# Redesigning a minibinder against a bacterial antibiotic biosynthesis monooxygenase

The target was a bacterial antibiotic biosynthesis monooxygenase.

Target sequence: MVIQYVRYKIEKEDAEKFIAAHRKASEELDNSEVCLGHELTQCEEDPERFILRIEWSSVEDHMNGFRKSVQFRKVFEQIGFFLDAVEEMNHYHLTDIASRRAKGNDIPLSGV

Starting binder sequence: EDEMKKLLKKMLKVAKKIAKENGEDVSKIEDVLDKLYEAAENGDDSDPDKIYYLFYNLFKAIRKLKSKSRDSKKLRRLFIELLEEILERYKQ

Predicted complex (target, then binder):
């Protein structure tokens, strides 16, 4: 599993359109078996900044599977106009440094 | 006459100007633009998945540019115009 972070700078007048377009793109991400999860977040200190976090099964599955799929084309059709707003886009692997406080007491964060 | 071909030619000219102005390597951008132009010229643009794949490769190549010149900004604007043409072409 790898995590892709995509950092956007979106003009304030475009923010609602960006979120709406991303919502439509998220439906196609949900149709891909190699996309393990995704979320779009907005910066509290600077509302023009967003981070899309996508979990891929591997870099290879993203680059050689999803990117060549119909799902990728449909995602691109929704958010392609915002590609000019991308400031950063890279893949990261998790280190063993992670922790999550859970409300259900039996969910381990580490180890799988 | 083809609007996509006209945009691709314009983008190629701008890419060559960027390389001349600051010595930056634009060969990947040129390669993808040539492939897009060949697809449009040869009728291979009937396959939208191929065109979108090439367009994504163009995006990746352009975002590696370090130049912030007027021509670099122009290339990025032309990229969006190309996207608009592609979306219109494959609209159902």
């Amino acid at each position: 599993m790898v995590i892709q972070y995509v950092r956007y700078k979106i003009e304030k007048e475009d923010a609602e359109k960006f979120i709406a377009a991303h919502r439509k793109a998220s439906e196609e991400l949900d149709n891909s078996e190699v996309c393990l999860g995704h979320e779009l977040t907005q910066c509290e200190e600077d509302p023009e900044r967003f981070i899309l976090r996508i979990e891929w099964s591997s870099v290879e599955d993203h680059m050689n599977g999803f990117r060549k799929s119909v799902q990728f084309r449909k995602v691109f059709e929704q958010i392609g106009f915002f590609l000019d707003a991308v400031e950063e886009m890279n893949h990261y692997h998790l280190t063993d440094i992670a922790s999550r406080r859970a409300k259900g007491n039996d969910i381990p964060l580490s180890g799988v | 006459e083809d609007e996509m071909k006209k945009l691709l030619k314009k983008m190629l000219k701008v890419a060559k100007k960027i390389a001349k102005e600051n010595g930056e390597d634009v060969s990947k951008i040129e390669d993808v633009l040539d492939k897009l132009y060949e697809a449009a010229e040869n009728g291979d643009d009937s396959d939208p998945d191929k065109i979108y794949y090439l367009f994504y490769n163009l995006f990746k190549a352009i975002r590696k540019l370090k130049s912030k010149s007027r021509d670099s900004k122009k290339l990025r604007r032309l990229f969006i115009e190309l996207l608009e043409e592609i979306l219109e072409r494959y609209k159902q």

All structures and binding effects described here came from computational prediction, and none was measured.

## I29V

The starting design served as the first template, the best design so far against which a variant was judged. I29V shortened a side chain in binder helix 2 that had no consistent contact with the target. The variant's predicted hold was neither firmer nor looser. Valine made no lasting contact either, so the lost methyl group probably mattered little, and the template stayed unchanged.

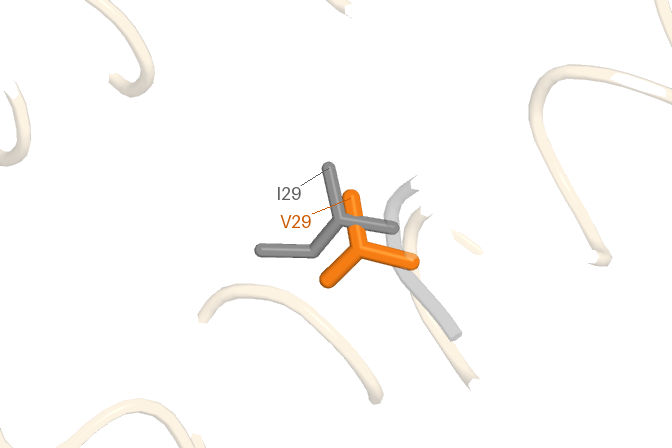
I29V, with no target residue near enough to draw; close-ups show old side chains in gray, new ones in orange and target residues in blue. Each close-up shows one of several predicted models, with close polar atoms joined by dashes; the text goes by what most predictions agree on, which may be fewer bonds.

## L83R

Binder L83, in helix 4, lay against the target's F76, G80 and F81. The predicted outcome of L83R was a loss of binding, and the swap was dropped. The variant could not be placed reliably on the target. A long, charged side chain was presumably a poor match for this nonpolar patch.

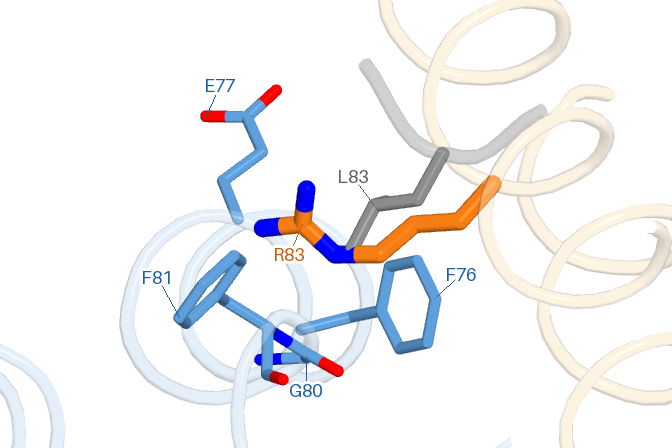
L83R beside target F76, E77, G80 and F81.

## I80Q, L83V and Q92D

Binder I80, in helix 4, rested on target D84, L83 covered the F76 patch, and terminal Q92 had no steady partner. When I80Q, L83V and Q92D were introduced, predicted binding improved, and this variant became the template.

Q80 hydrogen-bonded to the backbone of target F81, V83 kept only F76, and D92 remained free. Binder R63 gained contact with target V86 and hydrogen bonds to the V86 and E87 backbone, while binder Y56 lost F76, and binder E84 and L87 drew back from F81. The new polar bonds may have outweighed the lost packing, but no single swap could be credited.

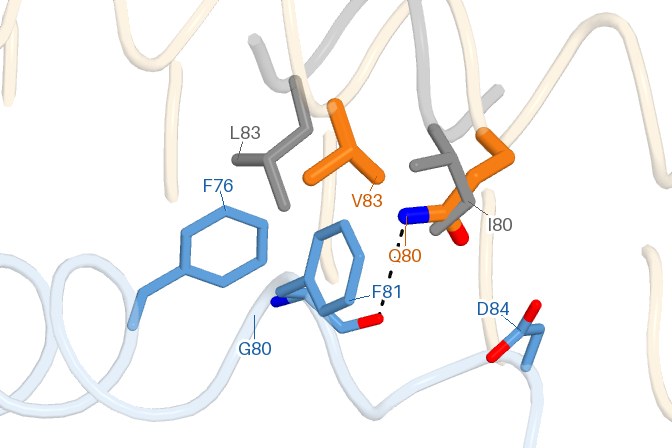
L83V and I80Q beside target F76, G80, F81 and D84.

## Y52M, R63W and K91Y

In binder helix 3, Y52 met target F72, R73 and F76, and R63 bonded to the backbone of target V86 and E87. K91, in the tail, had no steady contact. With Y52M, R63W and K91Y, the predicted hold was far looser, and the template was kept. No trustworthy complex emerged. Losing the ring at 52 or arginine's hydrogen bonds at 63 could each have contributed.

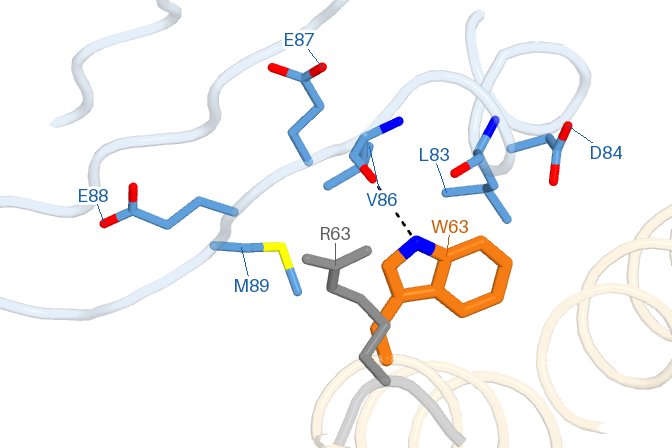
R63W beside target L83, D84, V86, E87, E88 and M89.

## K91R

K91R alone kept the positive charge on that unengaged tail residue. The computed outcome was no real change in binding, and lysine stayed. Arginine only grazed target E77, apparently too lightly to matter.

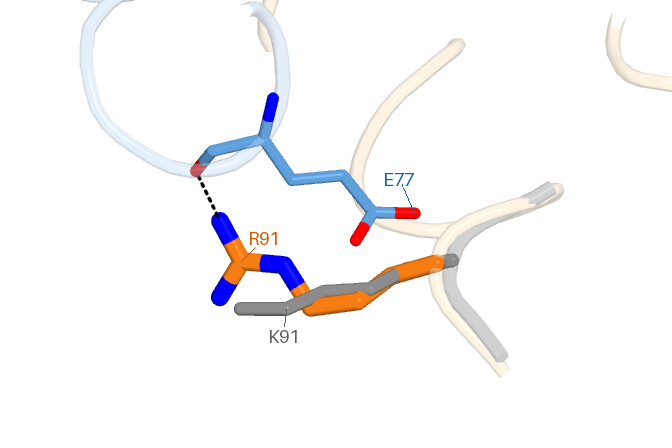
K91R beside target E77.

## Y56F, F79Y and L87Q

Binder Y56, in helix 3, sat among target M63, R67, F72 and M89. In helix 4, F79 touched target L83, and L87 touched target F76 and E77. Introducing Y56F, F79Y and L87Q weakened predicted binding, and none was kept. The binder's position became uncertain. Added polarity at 79 and 87 may have spoiled nonpolar contacts, though the missing hydroxyl at 56 could not be excluded.

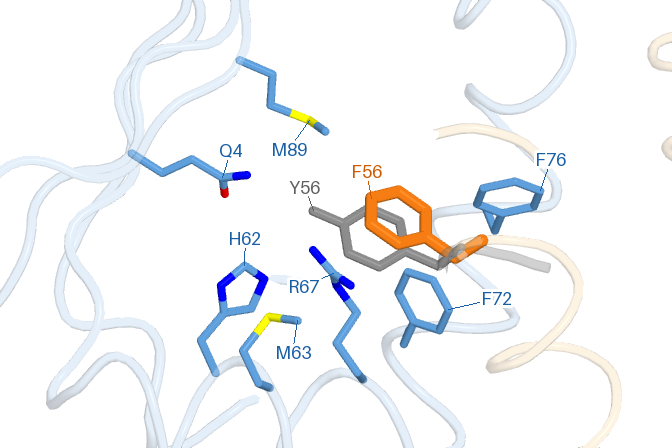
Y56F beside target Q4, H62, M63, R67, F72, F76 and M89.

## Y56V

Y56V put a short, branched side chain in place of the tyrosine that reached target M63, R67, F72 and M89. Against the template, the modelled hold was far looser, and the swap was discarded. There was no dependable binding arrangement to inspect. Valine was probably too short to span this site, and it also favors helices less.

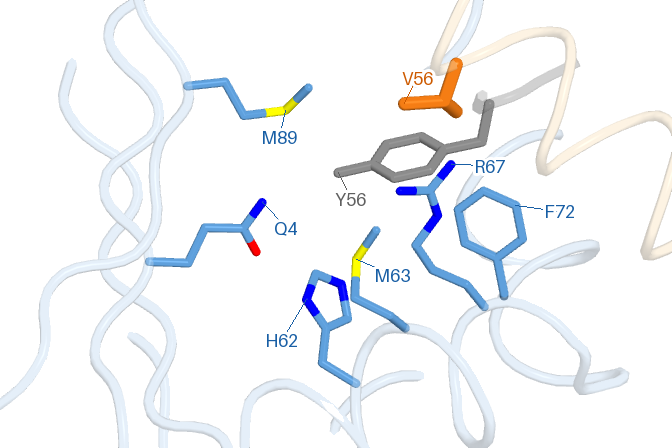
Y56V beside target Q4, H62, M63, R67, F72 and M89.

## E84K

E84K reversed the charge of a binder helix 4 residue that only brushed target F81. The predicted outcome was no real change in binding, so E84 remained. Lysine lay more fully against F81 and binder D92 formed a salt bridge with target R73, but binder Q80 lost its bond to the F81 backbone. These shifts may have cancelled out.

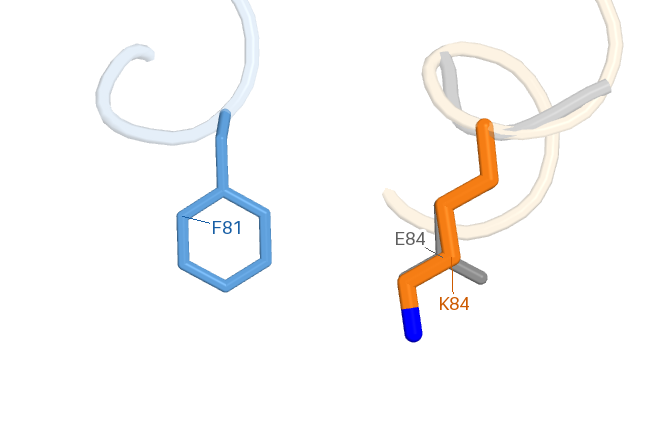
E84K beside target F81.

## D49N, Y52F and F55A

Along binder helix 3, D49 formed a salt bridge with target R73, Y52 lay against F72, R73 and F76, and F55 met F76. When D49N, Y52F and F55A went in, predicted binding improved, and the variant became the template.

N49 hydrogen-bonded to R73, F52 kept the tyrosine's partners, and even the small A55 still touched F76. Binder V83 gained target G80. Less bulk around F76 may have let the helices settle closer, although the swaps were not tested separately.

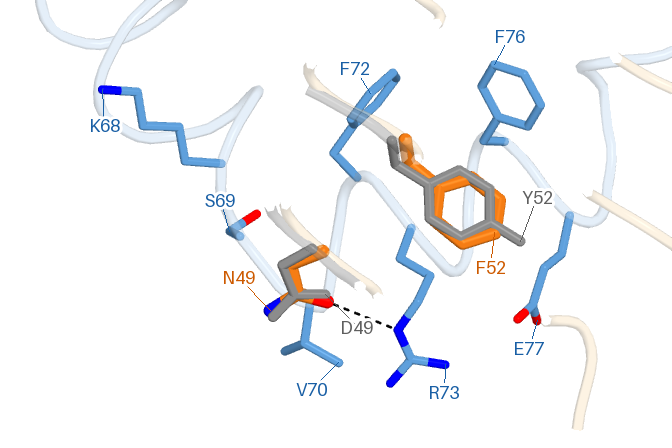
Y52F and D49N beside target K68, S69, V70, F72, R73, F76 and E77.

## K60D

Binder K60, in helix 3, leaned on target M63, and in the starting design it had been close to the like-charged target R67. With K60D the predicted hold was firmer, and the swap entered the template.

Aspartate merely skimmed target M89. Binder D92 gained a backbone hydrogen bond to target E77, while binder R63 lost its packing with V86 and its bond to the E87 backbone. These contacts did not clearly explain the gain, but removing a positive charge near R67 was a plausible cause.

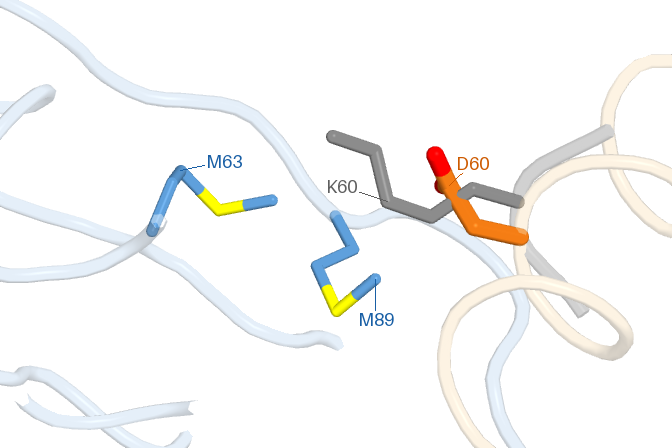
K60D beside target M63 and M89.

## P48S, R76Y and E84F

Binder P48, in the loop before helix 3, brushed target R73. In helix 4, R76 had no steady partner and E84 lay against target F81. The predicted outcome of P48S, R76Y and E84F was a loss of binding, and the set was dropped.

Yet S48 hydrogen-bonded to R73, Y76 met target D84, and both F84 and binder V83 touched F81. The contacts did not account for the loss, a reminder that a busier interface need not be a stronger one.

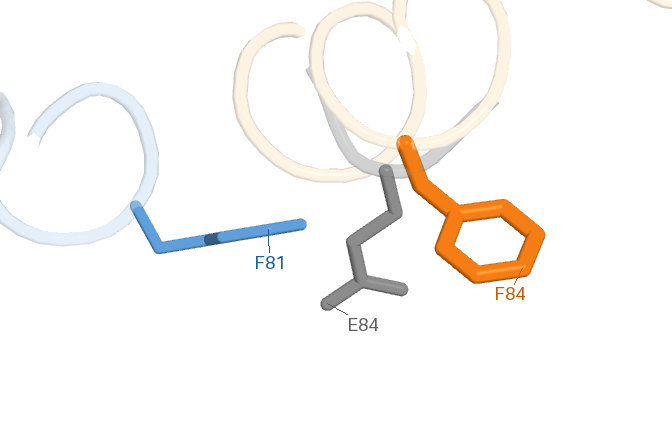
E84F beside target F81.

## Y53F

Binder Y53, in helix 3, rested against target R67 and K68. When Y53F was introduced, predicted binding was essentially unchanged, and tyrosine stayed. Phenylalanine kept both partners, suggesting that the ring did the work against these long side chains and the hydroxyl added little.

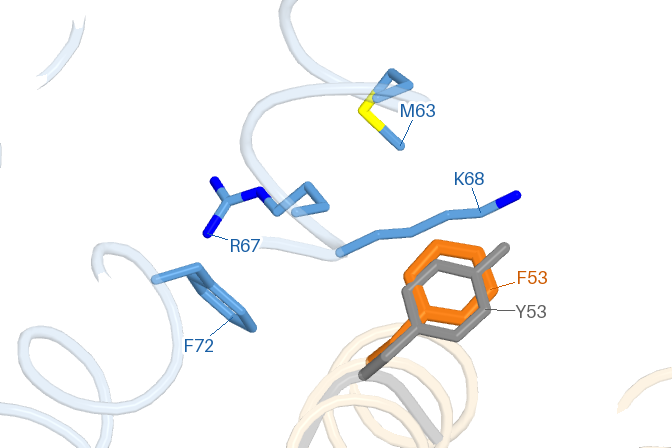
Y53F beside target M63, R67, K68 and F72.

## F52L, E84R and L87E

Binder F52 contacted target R73, F76 and E77, binder E84 touched F81, and binder L87 touched E77 and F81. With F52L, E84R and L87E, the predicted hold was far looser, so the template stood.

The variant found no convincing placement. Since a positive charge at 84 had been tolerated earlier, the likelier culprits were the lost ring at 52 and the new acid beside target E77.

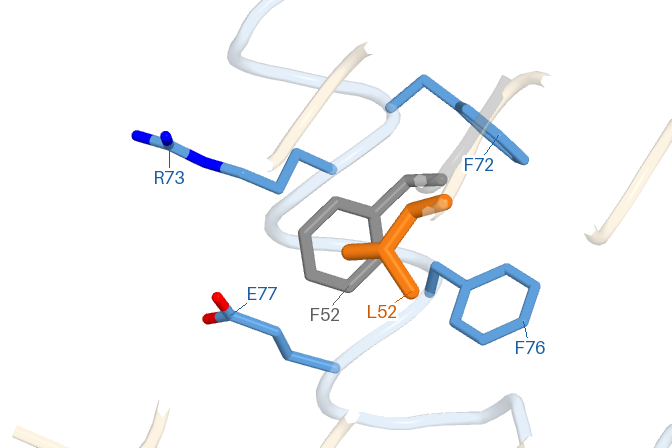
F52L, with the variant overlaid on the earlier design's pose, beside target F72, R73, F76 and E77.

## F52W

F52W enlarged the binder ring that lay against target R73, F76 and E77. The computed outcome was a large loss of binding, and phenylalanine was retained.

Tryptophan touched target F72, R73 and F76, but binder A55 lost F76, Q80 lost its packing with D84, and K91 lost E77. The bulky indole may have propped the surfaces apart, so being aromatic was evidently not enough.

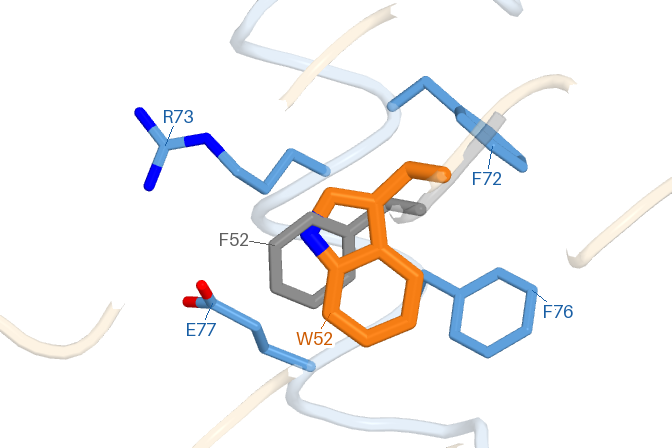
F52W beside target F72, R73, F76 and E77.

## F59M

Binder F59, in helix 3, spanned target L83, V86 and M89. Introducing F59M weakened predicted binding, and the swap was not kept.

Methionine held only L83. Binder N49 gained packing against target R73, but binder F79 lost L83, and D92 lost its backbone bond to E77. A slim chain seemed unable to cover this hydrophobic patch as the broad ring had.

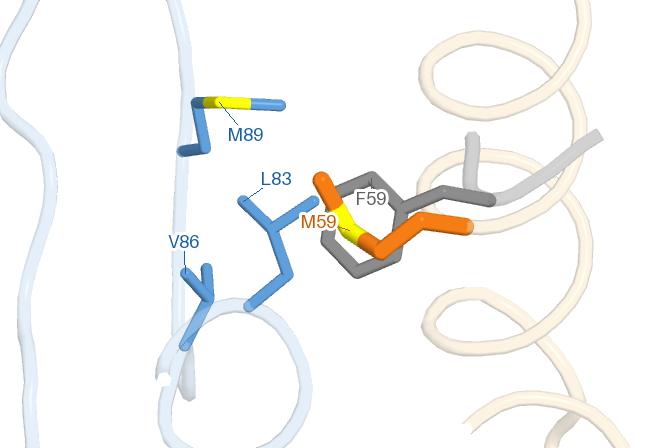
F59M beside target L83, V86 and M89.

## Y90H

Y90H replaced a tyrosine at the end of binder helix 4 that just reached target E77. The modelled hold was neither firmer nor looser, and Y90 stayed.

Histidine touched E77 just as lightly. Binder K91 lost E77, and D92 lost both its salt bridge to R73 and its backbone bond to E77, which suggested that these tail contacts contributed little.

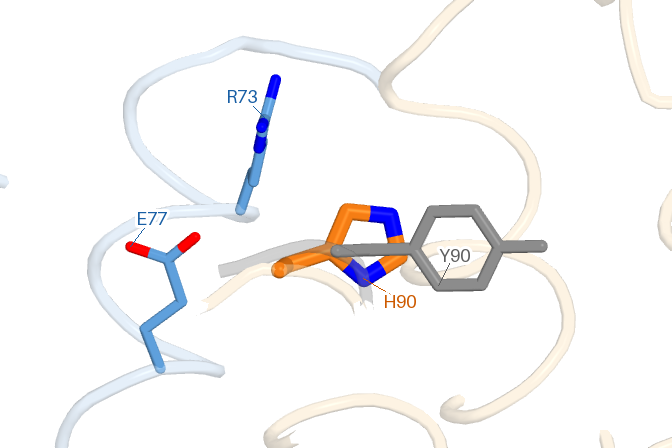
Y90H beside target R73 and E77.

## F59I

F59I placed a branched aliphatic side chain where the binder's ring covered target L83, V86 and M89. The predicted outcome was a loss of binding, and F59 remained.

Isoleucine met target L83 and D84 but missed V86 and M89. Binder R63 also let go of M89, and Q80 lost its packing with D84. Binder N49 picked up target K68 and the backbone of R67 and S69, hinting at a shifted pose. As with methionine, incomplete coverage of the patch was the likely cost.

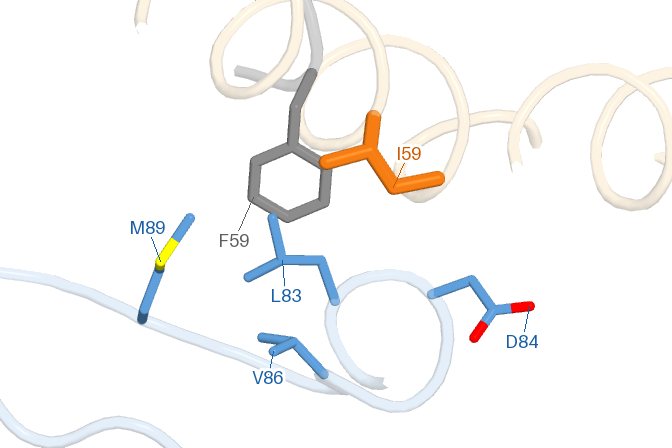
F59I beside target L83, D84, V86 and M89.

## Y56M

In the current template, binder Y56 touched target R67, F72 and M89. When Y56M was introduced, predicted binding improved, and the variant became the template.

Methionine kept those partners and added target L83. Binder D60 now formed a salt bridge with R67, and Q80 bonded to the backbone of F81 and D84, although R63 lost its bond to the M89 backbone. Methionine probably offered the reach that valine lacked while fitting more pliably than a ring.

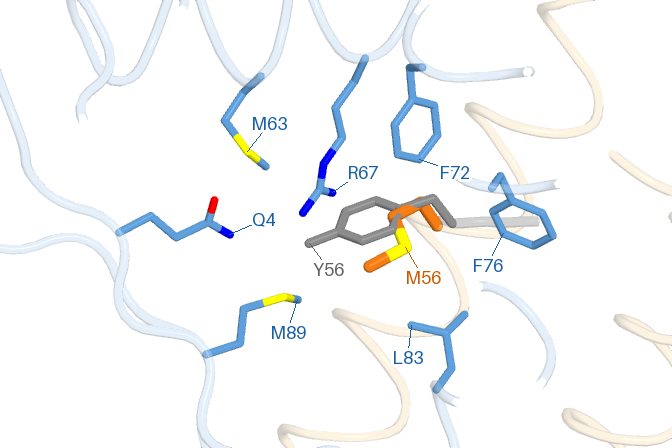
Y56M beside target Q4, M63, R67, F72, F76, L83 and M89.

## F52Y, M56Q and Q80M

Binder F52 touched target R73 and F76, M56 sat among R67, F72, L83 and M89, and Q80 bonded to the backbone of F81 and D84. With F52Y, M56Q and Q80M, the predicted hold was about the same, and the template was kept.

Y52 added target F72 and hydrogen-bonded to E77, while Q56 retained only R67 and F72. M80 traded the backbone bonds for packing against F81, L83 and D84, and binder L87 lost F76. Gains and losses may have offset each other.

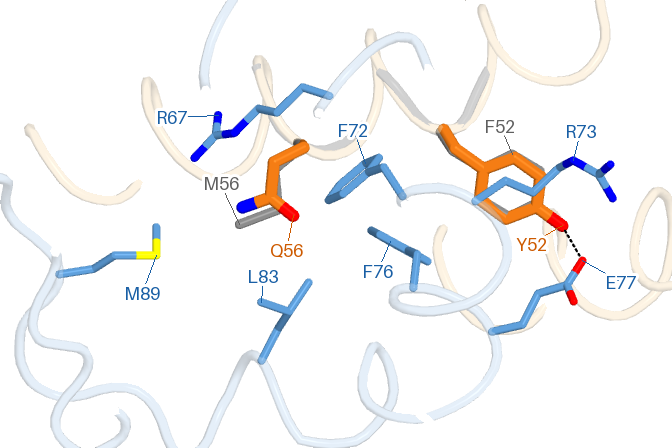
M56Q and F52Y beside target R67, F72, R73, F76, E77, L83 and M89.

## The final design

The best design overall was the Y56M variant, which carried D49N, Y52F, F55A, Y56M, K60D, I80Q, L83V and Q92D. It was predicted to bind far better than the starting design, with a confidently modelled interface.

Final binder sequence: EDEMKKLLKKMLKVAKKIAKENGEDVSKIEDVLDKLYEAAENGDDSDPNKIFYLAMNLFDAIRKLKSKSRDSKKLRRLFQELVEEILERYKD

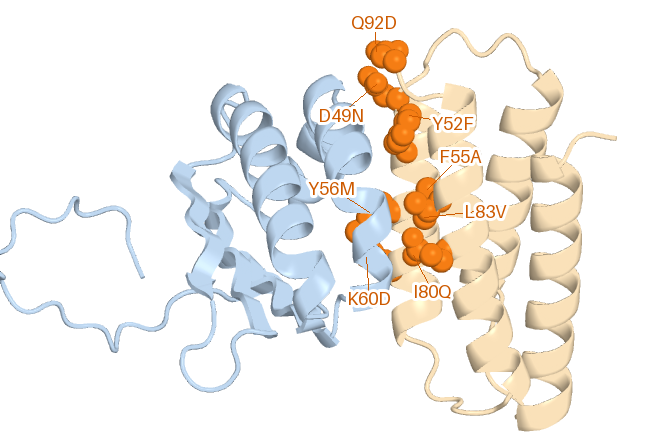
The whole final complex, with the target in pale blue, the binder in pale orange and side chains that differ from the start as orange spheres.

## What this target wants from a binder

The predictions favored binder helices 3 and 4 covering a largely nonpolar surface formed by target F72, F76, F81, L83, V86 and M89. Binder position 52 did best with a single aromatic ring, phenylalanine or tyrosine, against R73 and F76. Position 56 favored a long, flexible side chain, particularly methionine, and position 59 favored phenylalanine across L83, V86 and M89. Small nonpolar residues at 55 and 83 suited F76, though both arrived alongside other swaps. Hydrophobic F79 and L87 completed the packing but were never changed alone.

Around this core, the predictions favored aspartate at binder position 60 near target R67, and the best design used N49 to bond with R73 and Q80 to bond with the target backbone. Single swaps at binder positions 29, 53, 84, 90 and 91 made little difference.

The predictions argued against tryptophan at 52, valine at 56, methionine or isoleucine at 59, and arginine at 83. Aliphatic residues at 52, tryptophan at 63 and polar residues at 87 were also suspect, though only as parts of combined swaps.